The target is NADH-specific methylglyoxal reductase from Lachnospiraceae bacterium, possibly just one domain of it.

Target sequence: MIYKNFQGERLSALGLGCMRLPVLEGDDARIDEAAAKEMVDFAMAQGINYYDTAWGYHEGNSELVIGRALASYPRETFFLATKFPGYDLSNMDKVEEIFEKQLEKCGVEYFESCVIHGITWYNSKK

Starting minibinder: GESFFEEKAREIVDKFFAGKPDFEELLEKLLRRLMVLLLRLMMERYKKFGKKPEDARLLVANEAPHNLTEEDYEEIDDIIDELFN

All structures and outcomes here are computed by a model and have not been measured, so treat them as plausible but unverified.

The first design is F49->V + L58->F. Binder F49, in helix 2, rests against target E109, and binder L58, in helix 3, against target Q7. The pair is predicted to weaken binding, so the starting sequence remains the working design. The valine reaches target E109 and Y110, while the new phenylalanine trades Q7 for target F6 and F79. The binder shifts, and its E2 loses target M19, Y57 and H117. The new aromatic contacts may come at the cost of the overall fit.

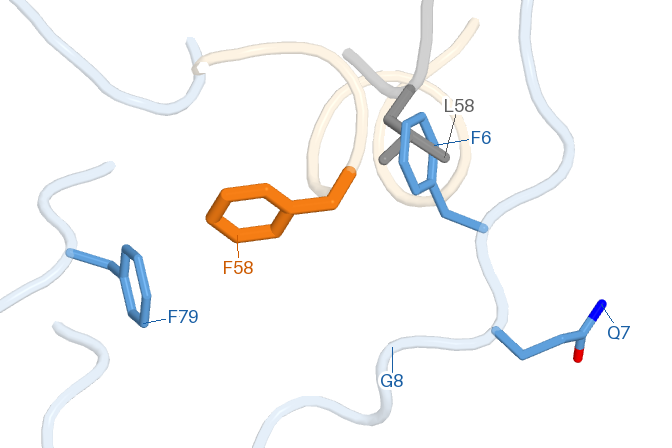
L58->F near target F6, Q7, G8 and F79, with the old side chain in gray, the new one in orange and target residues in blue. Here and below, any dashes link polar atoms that lie close in one sampled model; a bond that most other predictions lack is treated as absent in the text.

In F16->V + N62->V, binder F16 of helix 1 starts out against target L89, and binder N62 of helix 3 against target F6. The predicted effect is strongly negative. V16 has no lasting contact, V62 only grazes target I116, and the binder moves. Valine is probably too short to replace the ring at 16, though either substitution could be responsible.

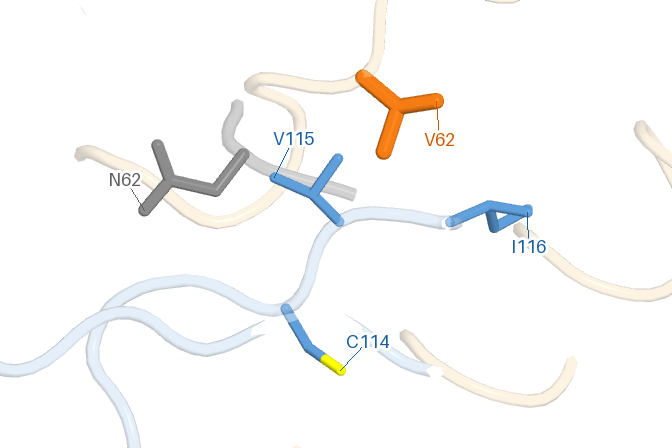
N62->V beside target C114, V115 and I116, with the old binder overlaid on the new pose.

Next is G1->S + K8->M. Binder G1 brushes target M19 and R20, and binder K8 lies along target Y87. This is predicted to be tolerated, and the working design stays as it is. Neither new residue holds on to the target, and binder E2 again loses its contacts, which suggests that these interactions contribute little.

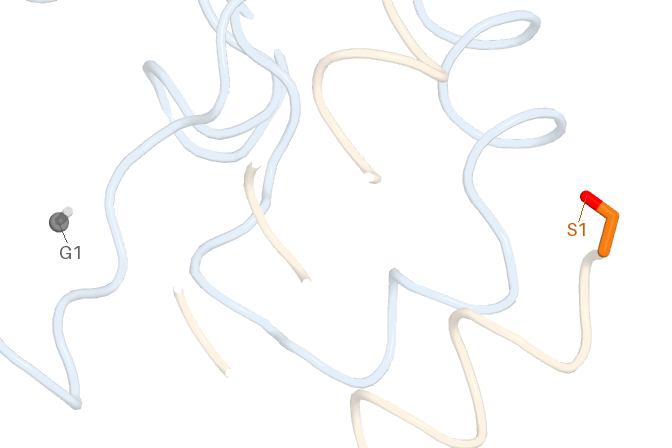
G1->S with the old binder overlaid on the new pose and no target residue near enough to show.

L31->R + L59->S replaces a helix 2 leucine that sits against target I116 and I119, and a helix 3 leucine that skims target Q7 and E112. The design is predicted to be very damaging. R31 still meets both isoleucines, S59 lightly touches target E112 and S113, and the pose shifts. Putting a charge against a hydrophobic patch is a likely cost, and the loss of leucine at 59 may add to it.

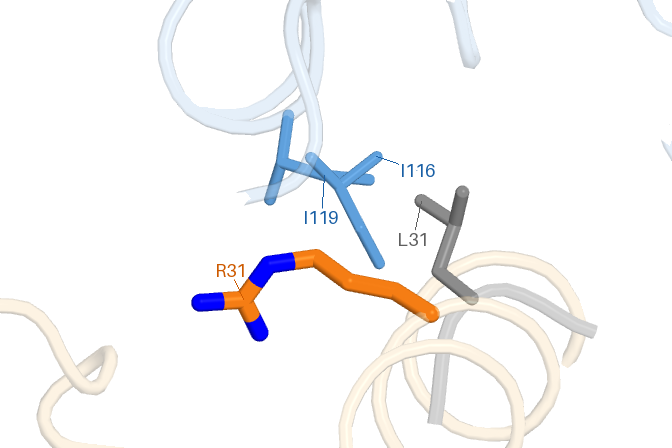
L31->R with target I116 and I119.

F5->E + L59->F changes the same lightly engaged L59, along with binder F5, whose ring lies among target G56, Y57, Y87 and H117. Binding is predicted to weaken. E5 keeps only a glancing contact with Y87, and F59 settles against target S113. Lost aromatic packing at 5 and extra bulk at 59 are both candidates, and this design cannot separate them.

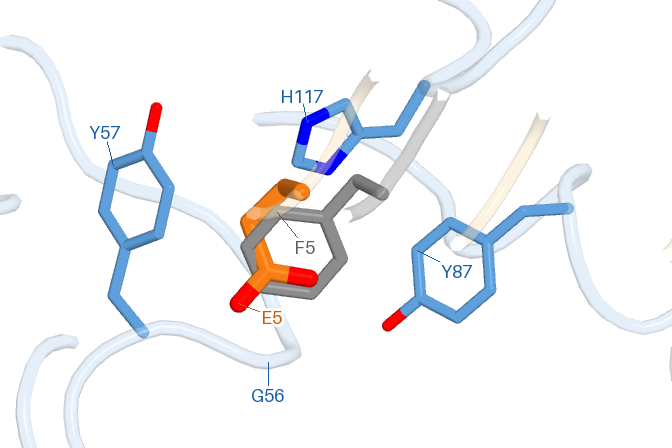
F5->E with target G56, Y57, Y87 and H117.

L41->K + Y46->A alters helix 2, where L41 covers target V95, E96 and F99, and Y46 hydrogen-bonds to target Q7 and leans on Y110. The predicted effect is negative and large. K41 forms a salt bridge with E96 and stays on F99, but gives up V95. A46 loses hold of the target, and binder K51 comes away from Y110. The salt bridge apparently cannot make up for the lost packing.

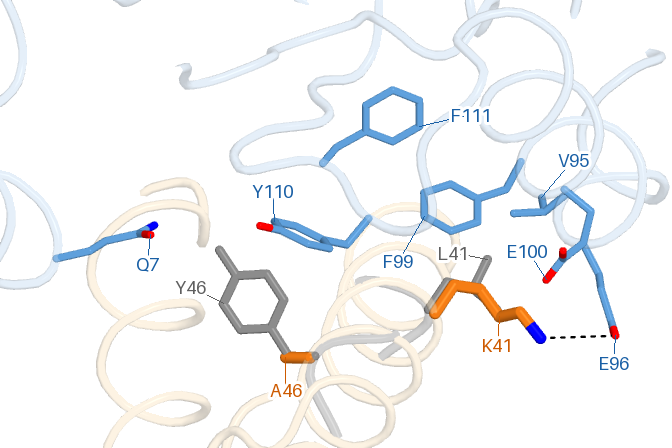
L41->K + Y46->A with target Q7, V95, E96, F99, E100, Y110 and F111.

With R10->Q + L38->F, the residues replaced are binder R10, against target W121, and binder L38, against target F84. The pair is predicted to be damaging. Q10 scarcely reaches W121. F38 spreads over target F84, V95, F99, C114 and I116, but its binder neighbor L34 loses F84 and V95. The ring may simply crowd out packing that was already there.

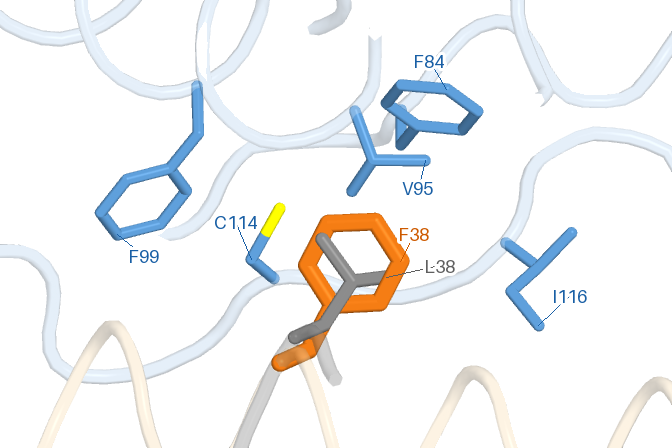
L38->F with target F84, V95, F99, C114 and I116.

Then comes F49->I + E63->N. Binder F49 contacts target E109, and binder E63, in helix 3, touches and hydrogen-bonds to target S113. This is predicted to strengthen binding, and both substitutions enter the working design. I49 moves onto target Y110. N63 keeps the S113 bond and adds hydrogen bonds to the backbone of target E112 and C114. An amide can both donate and accept hydrogen bonds, which suits the edge of a strand, and it removes a negative charge near E112. That is a plausible source of the gain, although I49 may share the credit.

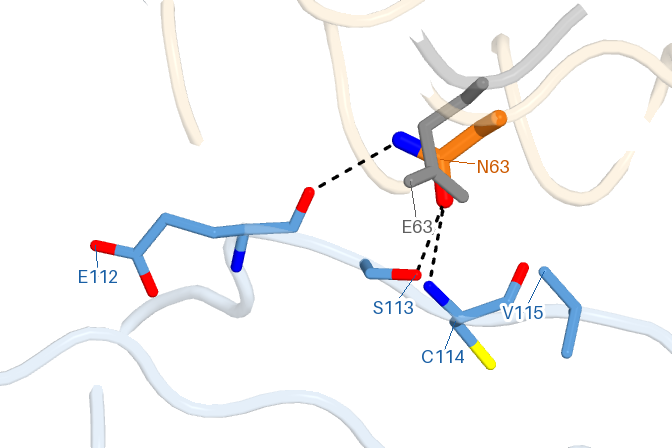
E63->N with target E112, S113, C114 and V115.

E6->K + L58->R puts positive charges where binder E6 meets target W121 and binder L58 meets target Q7. The predicted effect is neutral, and neither is kept. K6 makes no stable contact, while R58 still lies against Q7, presumably using its long aliphatic stem much as leucine does. Binder Y46 loses its hydrogen bond to Q7 at no apparent cost.

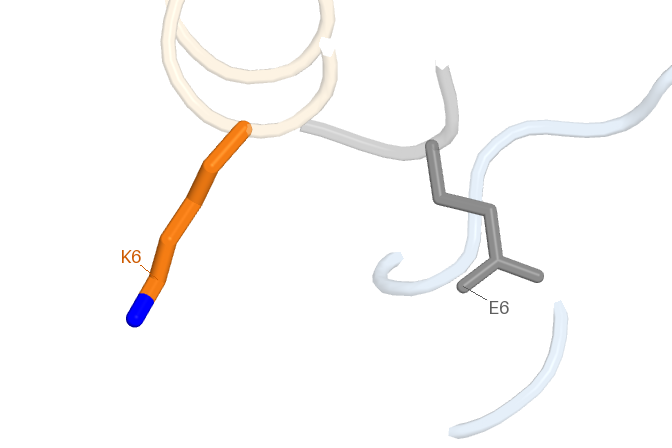
E6->K with the old binder overlaid on the new pose and no target residue within drawing range.

In A9->W + L58->H, the outgoing residues are binder A9, against target Y87, and L58, against target Q7. These are predicted to be tolerated, leaving the working design unchanged. W9 reaches target G86, Y87, L89 and W121, and H58 stays on Q7 with an added backbone hydrogen bond. Binder E6 loses W121, however, so the tryptophan may be exchanging one interaction for another.

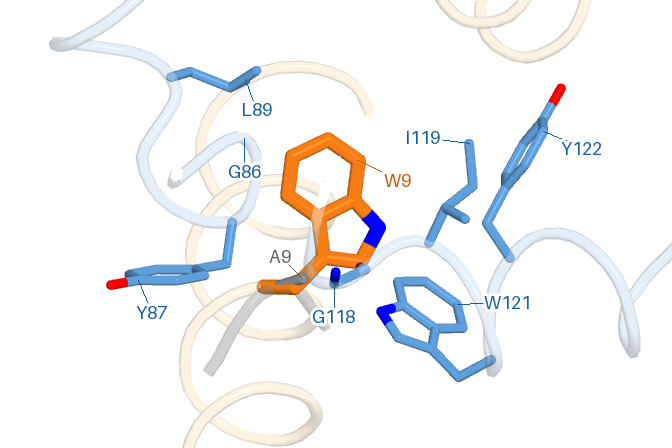
A9->W with target G86, Y87, L89, G118, I119, W121 and Y122.

I49->M + L59->H changes binder I49, on target Y110, and binder L59, which now rests on target E112. Binding is predicted to weaken sharply. M49 touches target E109 and Y110. H59 hydrogen-bonds to target Q7 and the E112 backbone, while binder N63 loses its bond to the C114 backbone. The histidine may disturb how helix 3 meets the strand, but the contacts do not explain so large a drop.

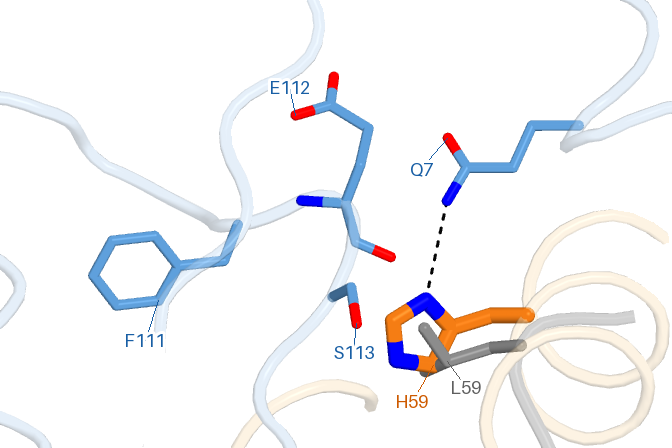
L59->H with target Q7, F111, E112 and S113.

F5->Y + I12->M concerns helix 1, with F5 among target G56, Y57, Y87 and H117, and I12 against target D88 and L89. The pair is predicted to be advantageous and joins the working design. Y5 keeps the ring's contacts and adds a hydrogen bond to the G56 backbone. M12 retains D88 and L89 and extends to Y87, and binder E2 regains target M19 and Y57. Both substitutions add to the existing fit, which probably seats the helix better, though their shares are unknown.

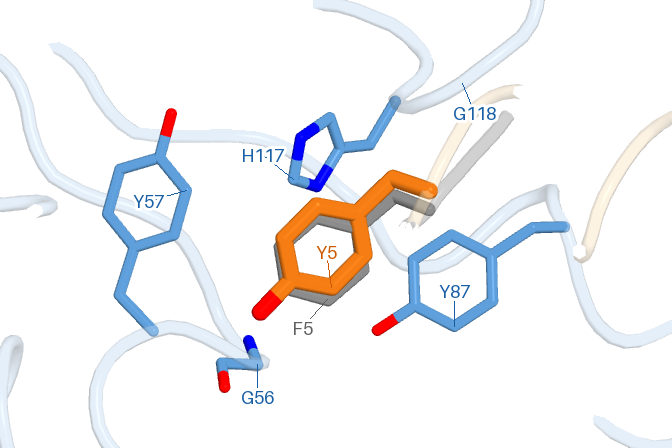
F5->Y with target G56, Y57, Y87, H117 and G118.

For I49->Y + L58->R, the old contacts are target Y110 and Q7, respectively. The predicted effect is negligible, so neither carries forward. Y49 stays on Y110 and hydrogen-bonds to target E109, and R58 adds a salt bridge with target E9. Such polar pairs may gain little because water satisfies the same groups well.

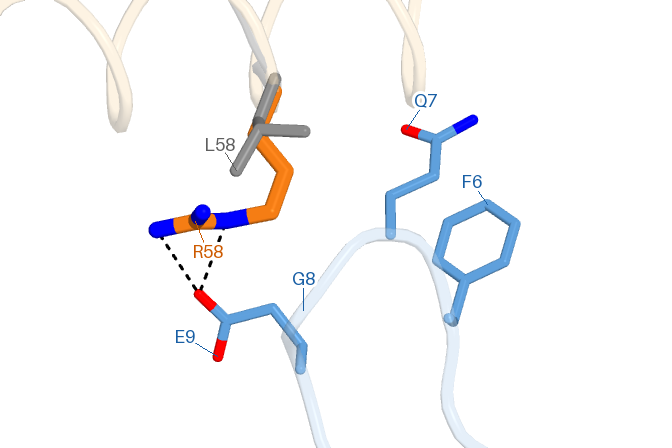
L58->R with target F6, Q7, G8 and E9.

E6->G + E24->R removes two binder glutamates. In the working design, E6 hydrogen-bonds to target T120 and touches W121, while E24 just grazes target Y122. The predicted effect is negative. Neither replacement engages the target, and binder E2 and Y5 lose their hydrogen bonds to it. Since lysine is tolerated at 6 in an earlier design, glycine's tendency to loosen a helix seems a better explanation than the lost charge. R24 may also contribute.

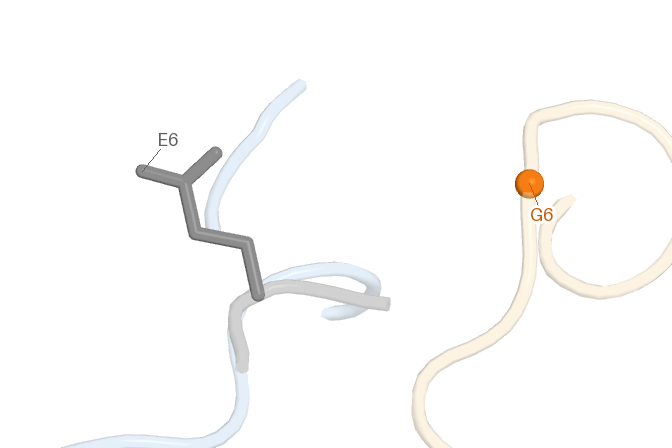
E6->G with the old binder overlaid on the new pose and no target residue close enough to appear.

In Y5->E + L34->T, binder Y5 starts with its ring contacts and its bond to target G56, and binder L34 sits among target F84, M92, V95 and I116. The design is predicted to be tolerated but is not adopted. T34 keeps the same partners, and binder L30 and L38 pick up target M92 and V95. E5 has no lasting contact. Repacking along helix 2 might compensate, but the ring at 5 is evidently not indispensable.

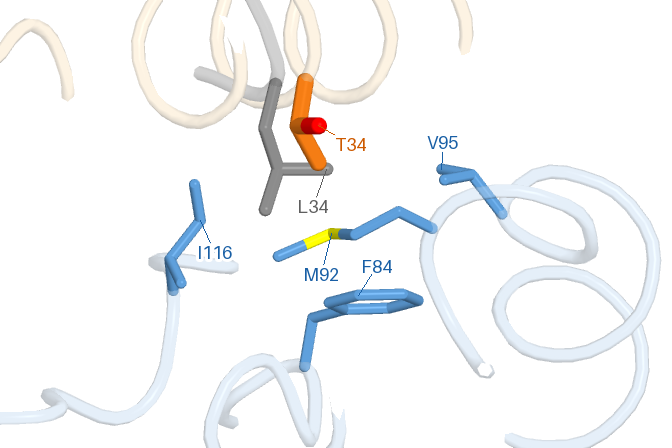
L34->T with target F84, M92, V95 and I116.

Y46->R + L59->I replaces binder Y46, which bonds to target Q7 and lies on Y110, and binder L59, on target E112. Predicted binding hardly changes, and the working design stands. R46 keeps Y110 and swaps the Q7 bond for a salt bridge with E112, which I59 also touches. Each replacement probably preserves enough of the original's reach and packing.

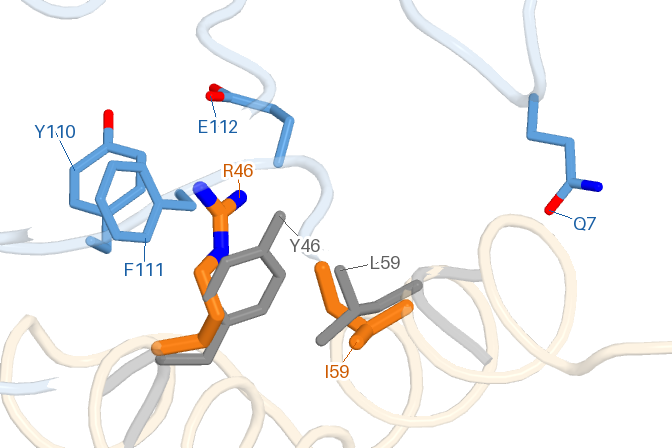
Y46->R + L59->I with target Q7, Y110, F111 and E112.

Y5->S + L30->F changes the binder tyrosine at target G56, Y57, Y87 and H117, plus a helix 2 leucine that skims target L89. This is predicted to weaken binding. S5 detaches, binder E2 loses target M19 and Y57, and F30 contacts target M92. Losing the ring may hurt when nothing offsets it, but given the tolerated Y5->E design, F30 is also a suspect.

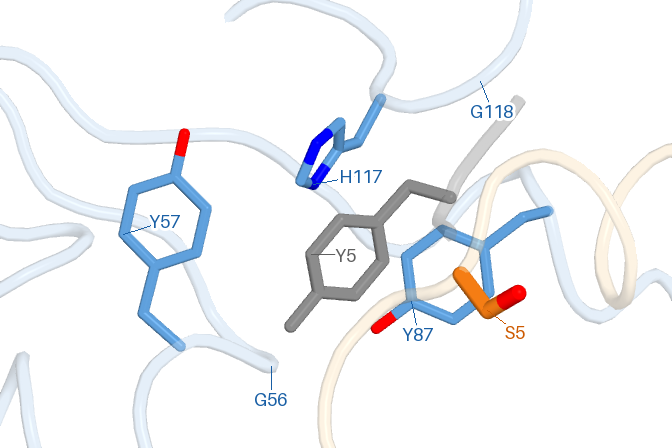
Y5->S with target G56, Y57, Y87, H117 and G118.

With E6->K + L59->F, the old contacts are target T120 and W121 for E6, and target E112 for L59. The combination is predicted to be damaging. K6 only brushes target G118, and F59 sits loosely by target Q7, F111 and E112. Binder V13, Y46 and K51 lose contacts with target W121, Q7 and Y110, respectively. F59 is the likelier cause, as both designs containing it fare worse, whereas K6 is tolerated in an earlier background.

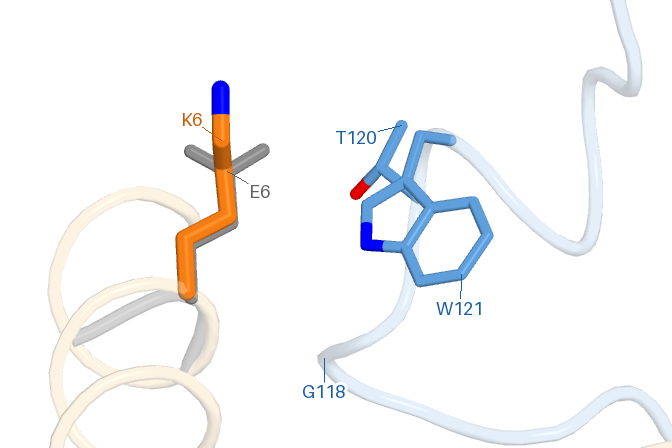
E6->K with target G118, T120 and W121.

V13->L + M42->K changes binder V13, against target W121, and binder M42, against target F99, S113 and C114. The predicted effect is strongly negative. L13 loses W121, K42 keeps F99 and C114 but not S113, and binder L59 leaves target E112. A lysine with no acidic partner in this mostly nonpolar spot is probably costly, and the lost tryptophan contact may matter too.

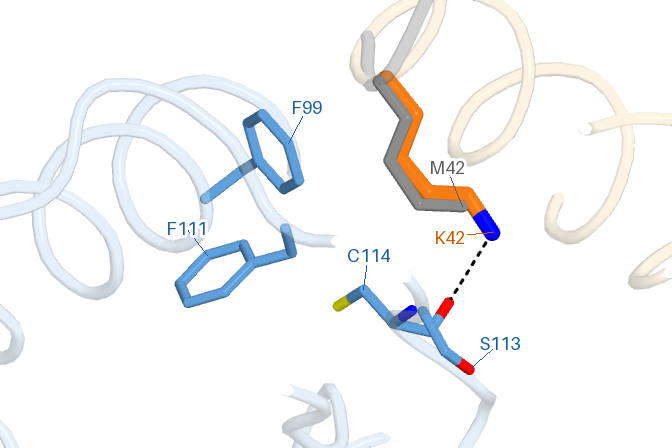
M42->K with target F99, F111, S113 and C114.

The best design overall carries F5->Y + I12->M + F49->I + E63->N. Its interface is modelled with confidence, and it is predicted to bind much better than the starting sequence.

Final sequence: GESFYEEKAREMVDKFFAGKPDFEELLEKLLRRLMVLLLRLMMERYKKIGKKPEDARLLVANNAPHNLTEEDYEEIDDIIDELFN

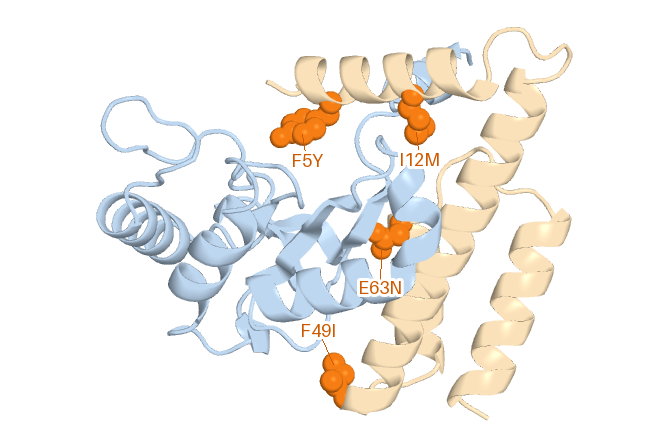
The final complex, with the target in pale blue, the binder in pale orange and the side chains that differ from the start as orange spheres.

Because the substitutions come in pairs, the lessons for single positions are inferences. The predictions favor a nonpolar face on binder helix 2, with L31, L34, L38, L41 and M42 covering target F84, M92, V95, F99, C114, I116 and I119. Threonine is tolerated at 34, but designs with a positive charge at 31, 41 or 42 fare much worse, and the one with a ring at 38 also loses ground.

On binder helix 1, the predictions favor Y5 and M12 around target Y87, V13 against target W121 and F16 against target L89, with glycine best avoided at 6. Near target Y110 to C114, they favor isoleucine at binder 49, a long side chain such as tyrosine or arginine at 46, and asparagine at 63 to bond with the backbone. Binder 59 does best as leucine or isoleucine, since every design with serine, histidine or phenylalanine there is predicted to bind more weakly. Binder positions 1, 8, 9 and 58 allow some variation, and extra salt bridges bring no predicted gain in these designs.